Designing a minibinder against a nuclear transport factor 2 family protein

Our target is a nuclear transport factor 2 family protein from Actinomycetes, possibly a single domain of it: MHPNELVVREMLTAHGNADEDRLVELLADDVVYHVPGNNGLSGDHIGREQVFHLWERQVEIIGRRFVPEFSEILACEYHVVVLADGAYEDAGRMLEWRMANVYHLRDGRITECWIGVIDGTDDFDQFWSP

We start from this 71-residue minibinder: SLIEEIEELKEEVLELVEELFKKHGYNEEIAKIAEFFAKIVKAYSKSNDEDDLEEAIKELKKMIDELKSML

Every structure and binding outcome here is a computer prediction, not a measurement.

The first design carries K22I+A34L, and predicted affinity goes sharply down. Originally, the binder's K22, on helix 1, forms a salt bridge with target E112 and rests against W114, while its A34, on helix 2, just reaches target V81, A100 and V102. The variant cannot be placed reliably. A lost charge pair or a crowded interface could be responsible.

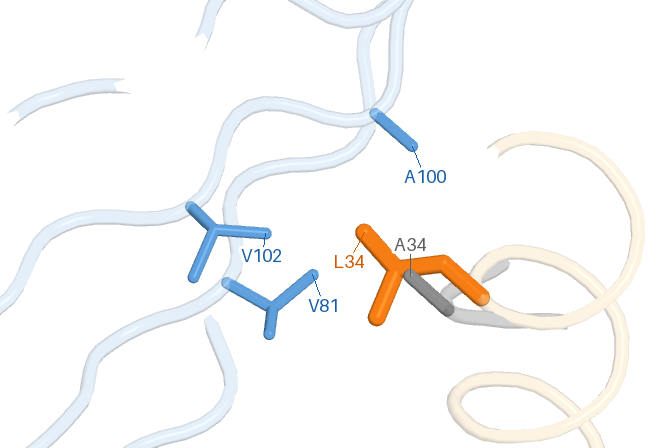
A34L beside target V81, A100 and V102, with the old side chain gray, the new one orange and the target's residues blue. In every panel, a dashed line is a polar contact in that particular model; the text follows the consensus of the predictions, so the two can differ.

For A34F alone, the predicted strength of binding shrinks greatly, again with no dependable binding mode. A phenyl ring suits these nonpolar neighbors chemically, so the likely trouble is size: alanine may fit where neither leucine nor phenylalanine can.

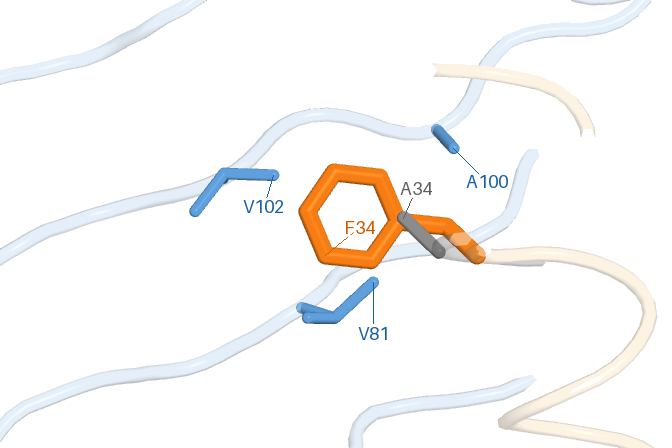
A34F beside target V81, A100 and V102.

Within the binder, E11Q+E28D markedly decreases predicted affinity. Q11 keeps the glutamate's contact with target Y78 and its hydrogen bond to H79. The binder's E28 lies against target I118 and hydrogen bonds to the D119 backbone, whereas D28, one carbon shorter, only grazes target V117. That suggests lost reach, though we cannot separate the substitutions.

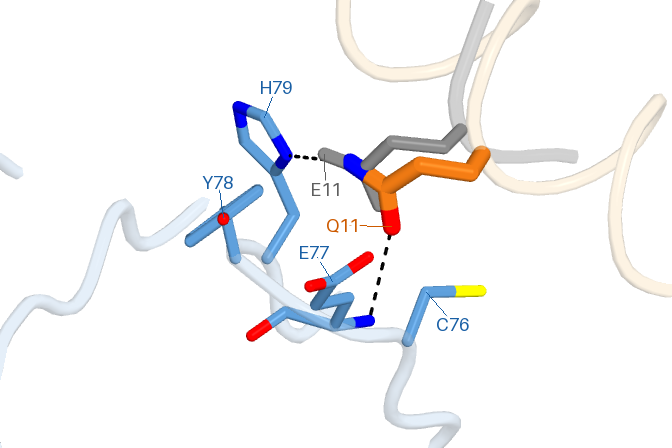
E11Q near target Y78 and H79.

K42Y is a large predicted loss for binding. The binder's lysine sits against target E72, and with tyrosine no convincing complex emerges. A flexible, positive side chain plausibly suits that acidic neighbor better than a bulky, neutral ring.

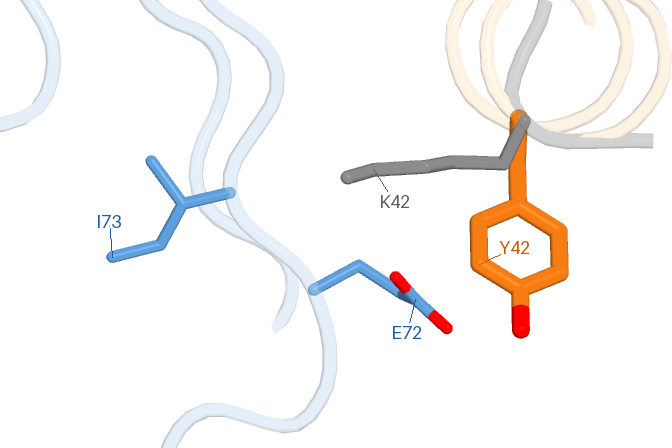
K42Y laid onto the earlier pose, near target E72 and I73.

With E15V, predicted affinity goes far down. Glutamate and valine at this helix 1 position both merely brush target H79, so the contacts do not explain the drop.

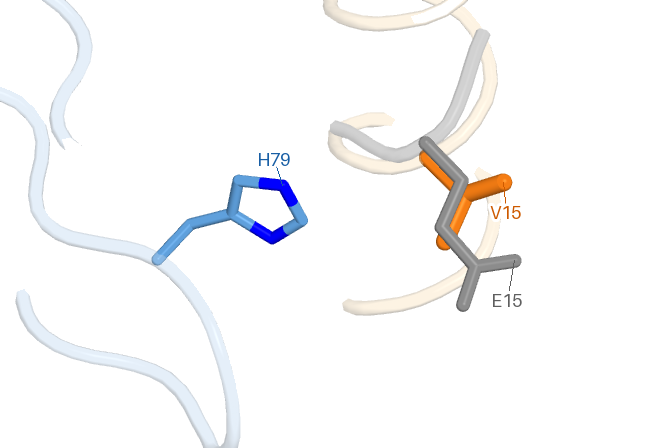
E15V beside target H79.

For E18S+F21R, modelled binding weakens severely. On helix 1, E18 hydrogen bonds to target H79, and both E18 and F21 lean on the target's W114. The variant finds no clear placement. Shortening one side chain and charging the other may strip the tryptophan of its packing partners.

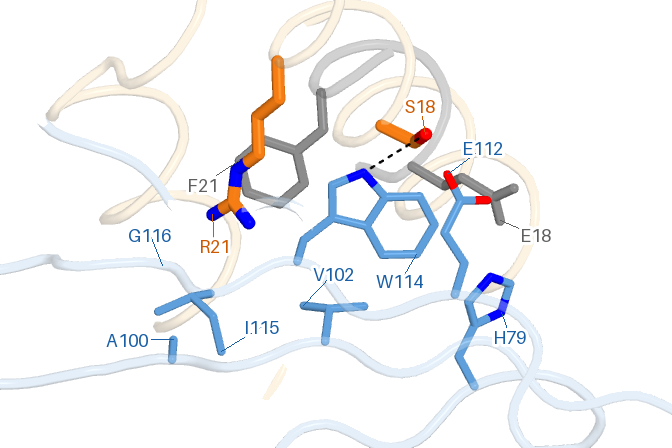
E18S+F21R around target H79, E112 and W114.

The L14V+E28H change greatly decreases the binder's expected affinity. Its L14 nestles among target C76, H79 and V81, which the shorter valine may struggle to reach, and histidine may not reproduce E28's bond to the target backbone. Without a reliable structure, both remain guesses.

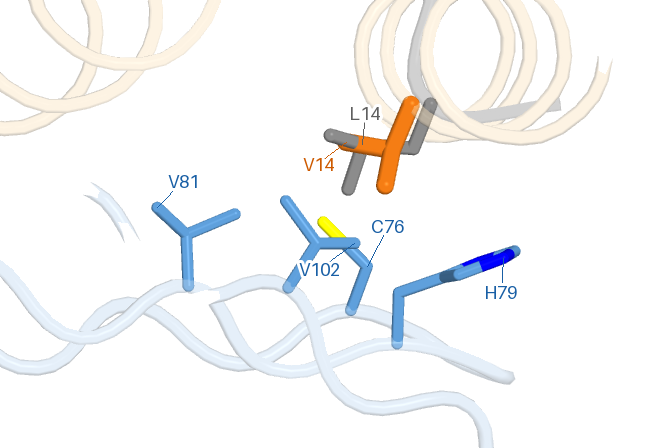
L14V among target C76, H79 and V81.

K10M+E11K is a heavy loss for predicted binding, and the bound arrangement becomes uncertain. Beforehand, the binder's K10 touches target C76, and its E11 engages target Y78 and H79. Lysine cannot accept a hydrogen bond as glutamate does, which may matter, although the methionine could also contribute.

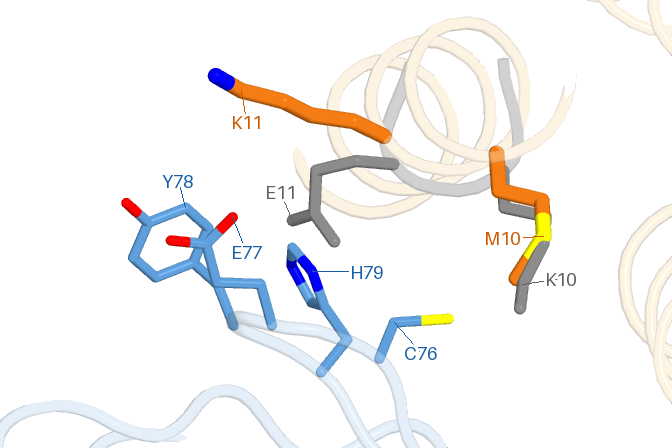
K10M+E11K laid onto the earlier pose, near target C76, Y78 and H79.

Next is E18M, and predicted affinity goes up. The binder's glutamate hydrogen bonds to target H79 but sits close to the negative E112. Methionine gives up that bond, keeps the contact with target W114, and spreads against H79, V102, H104 and E112. Less repulsion and broader packing probably outweigh the lost bond. Elsewhere, binder K22 leaves target W114, and binder F37 moves from target L74 to V81. This design replaces the start as the running best.

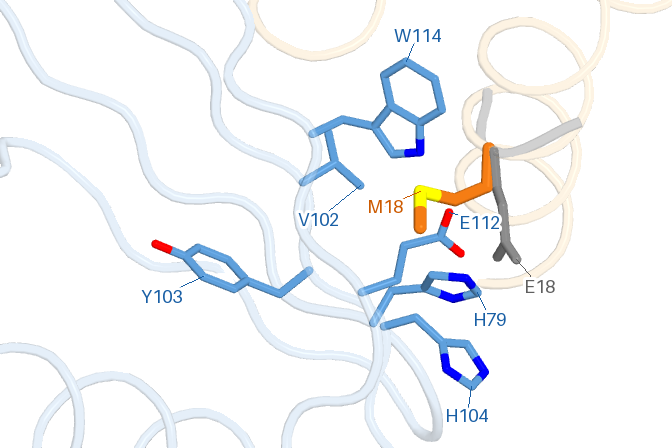
E18M among target H79, V102, H104, E112 and W114.

When E28Q is added, the computed strength of binding shrinks sharply. Glutamine still touches target I118, but its hydrogen bond goes to the I118 backbone instead of that of D119. The binder also loses K32's salt bridge to target D119 and some packing by its own A31 and A38. Removing a negative charge near the target's aspartate sounds helpful, yet the glutamate seems to hold a wider network together.

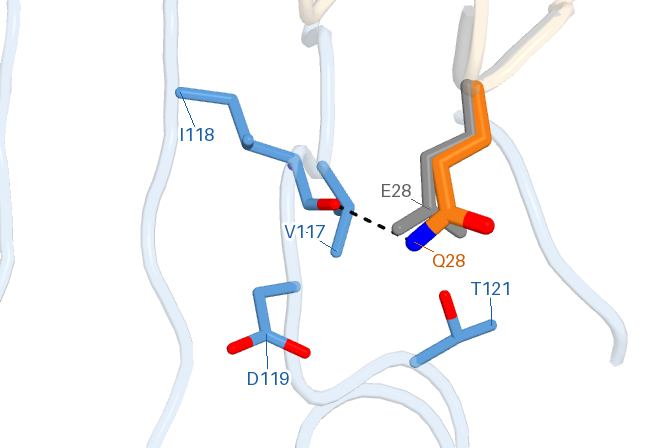
E28Q near target V117, I118 and D119.

In the binder, E11N+Y26F strongly decreases predicted affinity, and the pose shifts. N11 hydrogen bonds to target E77 in place of Y78 and H79. In the binder's loop, F26 still covers target P36, G116 and V117 but, lacking the hydroxyl, loses the bond to the V117 backbone. Either lost anchor could account for the result.

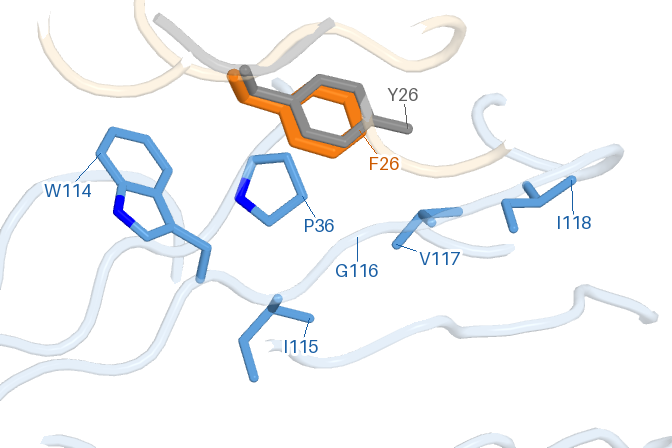
Y26F against target P36, G116 and V117.

E35S is a major predicted loss for binding. From helix 2, glutamate lies across target L83 and I118 and forms a salt bridge with R98. Serine hardly reaches any of them, which suggests that this position needs length, charge or both.

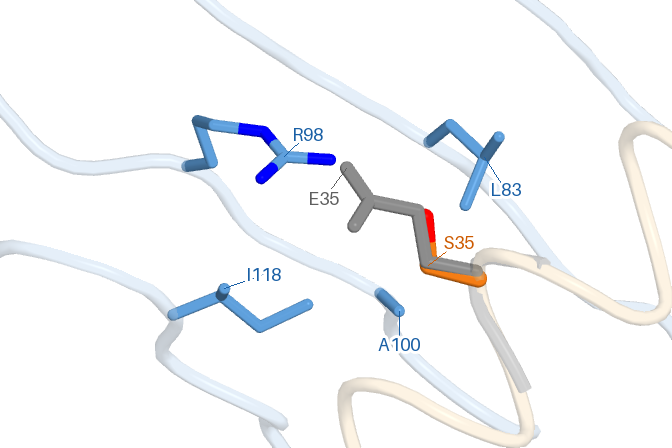
E35S near target L83, R98 and I118.

With L14I+E35I, expected affinity falls steeply, and no trustworthy complex results. Isoleucine cannot replace E35's salt bridge to target R98, and its branching near the backbone may spoil the fit that L14 has against target H79 and V81. We cannot apportion the blame.

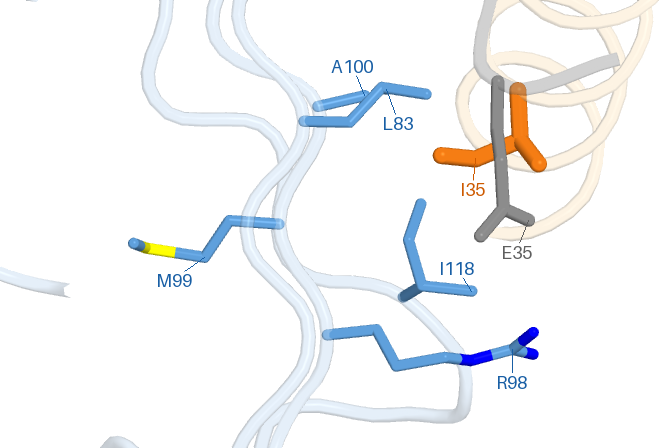
E35I near target L83, R98 and I118.

For E11F+K32V, modelled binding becomes much weaker, leaving the binder's placement unresolved. Phenylalanine cannot make E11's hydrogen bonds to target Y78 and H79, nor valine K32's salt bridge to target D119. Nonpolar surface apparently does not compensate for these polar links.

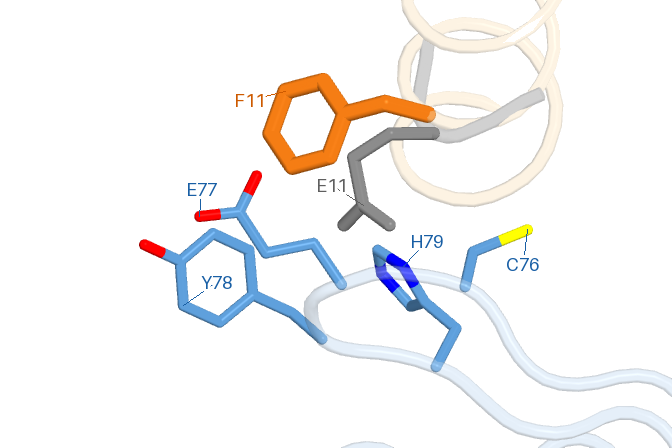
E11F beside target E77, Y78 and H79.

The M18E+F37L change increases the binder's predicted affinity and gives a new running best. The restored E18 regains its hydrogen bond to target H79, and binder K22 returns to target W114. On helix 2, L37 contacts target L74, whereas F37 was touching V81. Notice that this design differs from the start only by F37L, so the leucine earns the credit for the advance over the start. Perhaps it fits the target's strand more comfortably than a rigid ring.

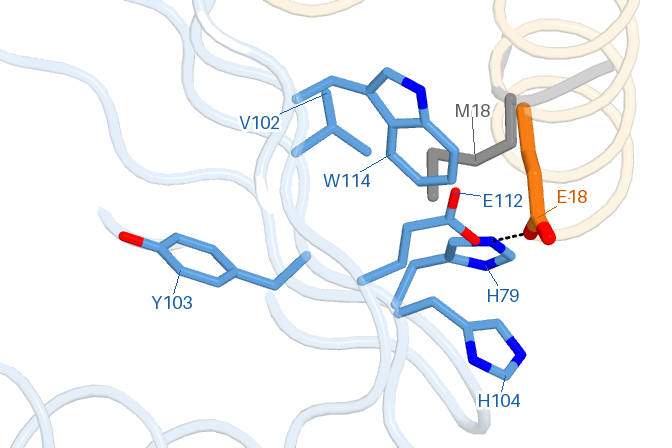
M18E among target H79, E112 and W114.

L14E+E18D is a large loss for computed binding. Where L14 fits against target C76, H79 and V81, E14 only skims L74 and C76. The binder shifts, and its D18 leaves target W114 to bond with the backbone from E77 to H79, while its K10 and E11 lose contacts. A charge at a largely nonpolar site may drive the move, but neither substitution is tested alone.

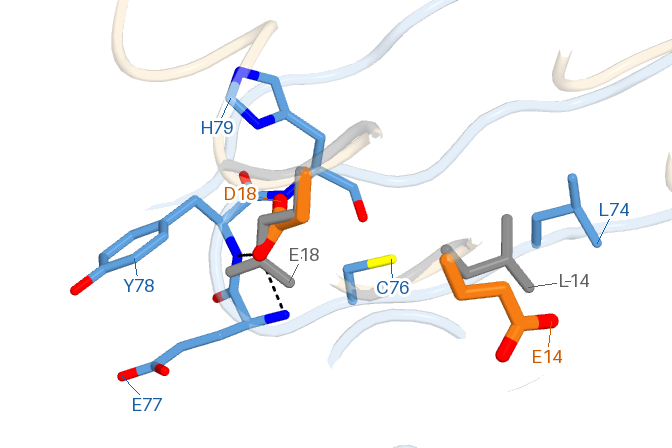
L14E+E18D near target L74, C76, Y78 and H79, with the old binder laid onto the new pose.

With E15D+A38V, predicted affinity goes up, and both substitutions are kept. D15, like the glutamate before it, scarcely meets target H79. V38 retains alanine's contacts with target L74 and L83 and adds E72 and V81. Meanwhile, binder K42 trades its salt bridge with target E72 for contact with L74 and a hydrogen bond to the I73 backbone. Valine filling spare room is the likelier explanation, though it is not isolated.

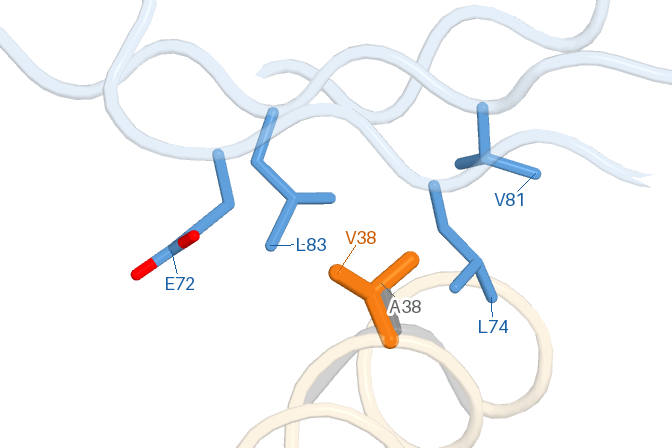
A38V among target E72, L74, V81 and L83.

That makes E15D+F37L+A38V the best design overall, predicted to bind far better than the start: SLIEEIEELKEEVLDLVEELFKKHGYNEEIAKIAEFLVKIVKAYSKSNDEDDLEEAIKELKKMIDELKSML

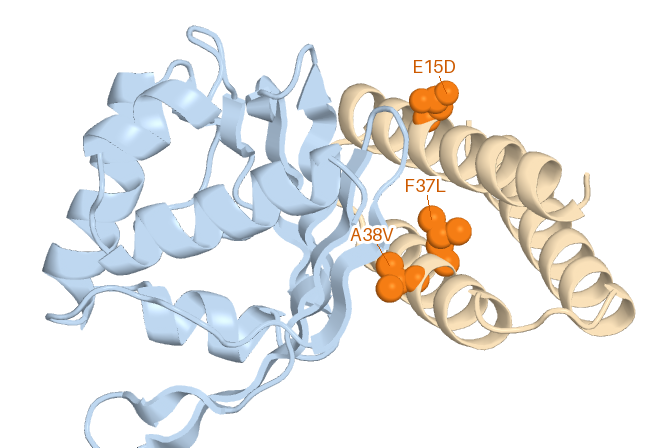
The final complex, with the target pale blue, the binder pale orange and the E15D+F37L+A38V side chains as orange spheres.

So what does this target want? The predictions favor moderately sized aliphatic side chains over the target's L74, V81 and L83, supplied by the binder's L14, L37, V38 and V41, with a small alanine at binder position 34. They favor keeping target W114 covered by F21 and by a long side chain at position 18, either glutamate or methionine. Methionine does better alongside F37 but is untested with L37.

Around that core, the predictions favor polar groups with the reach to meet their partners: E11 to target Y78 and H79, K22 to target E112, Y26 and E28 to the target's backbone at V117 and D119, K32 to target D119, and E35 to target R98. The evidence is most direct for E28 and E35, since the others change only in pairs. Lysine at binder position 42 and an acidic residue at 15 are also preferred. The designs predicted to fare badly add bulk at 34 or 42, put charge at 14 or 21, or exchange those polar anchors for shorter or uncharged side chains.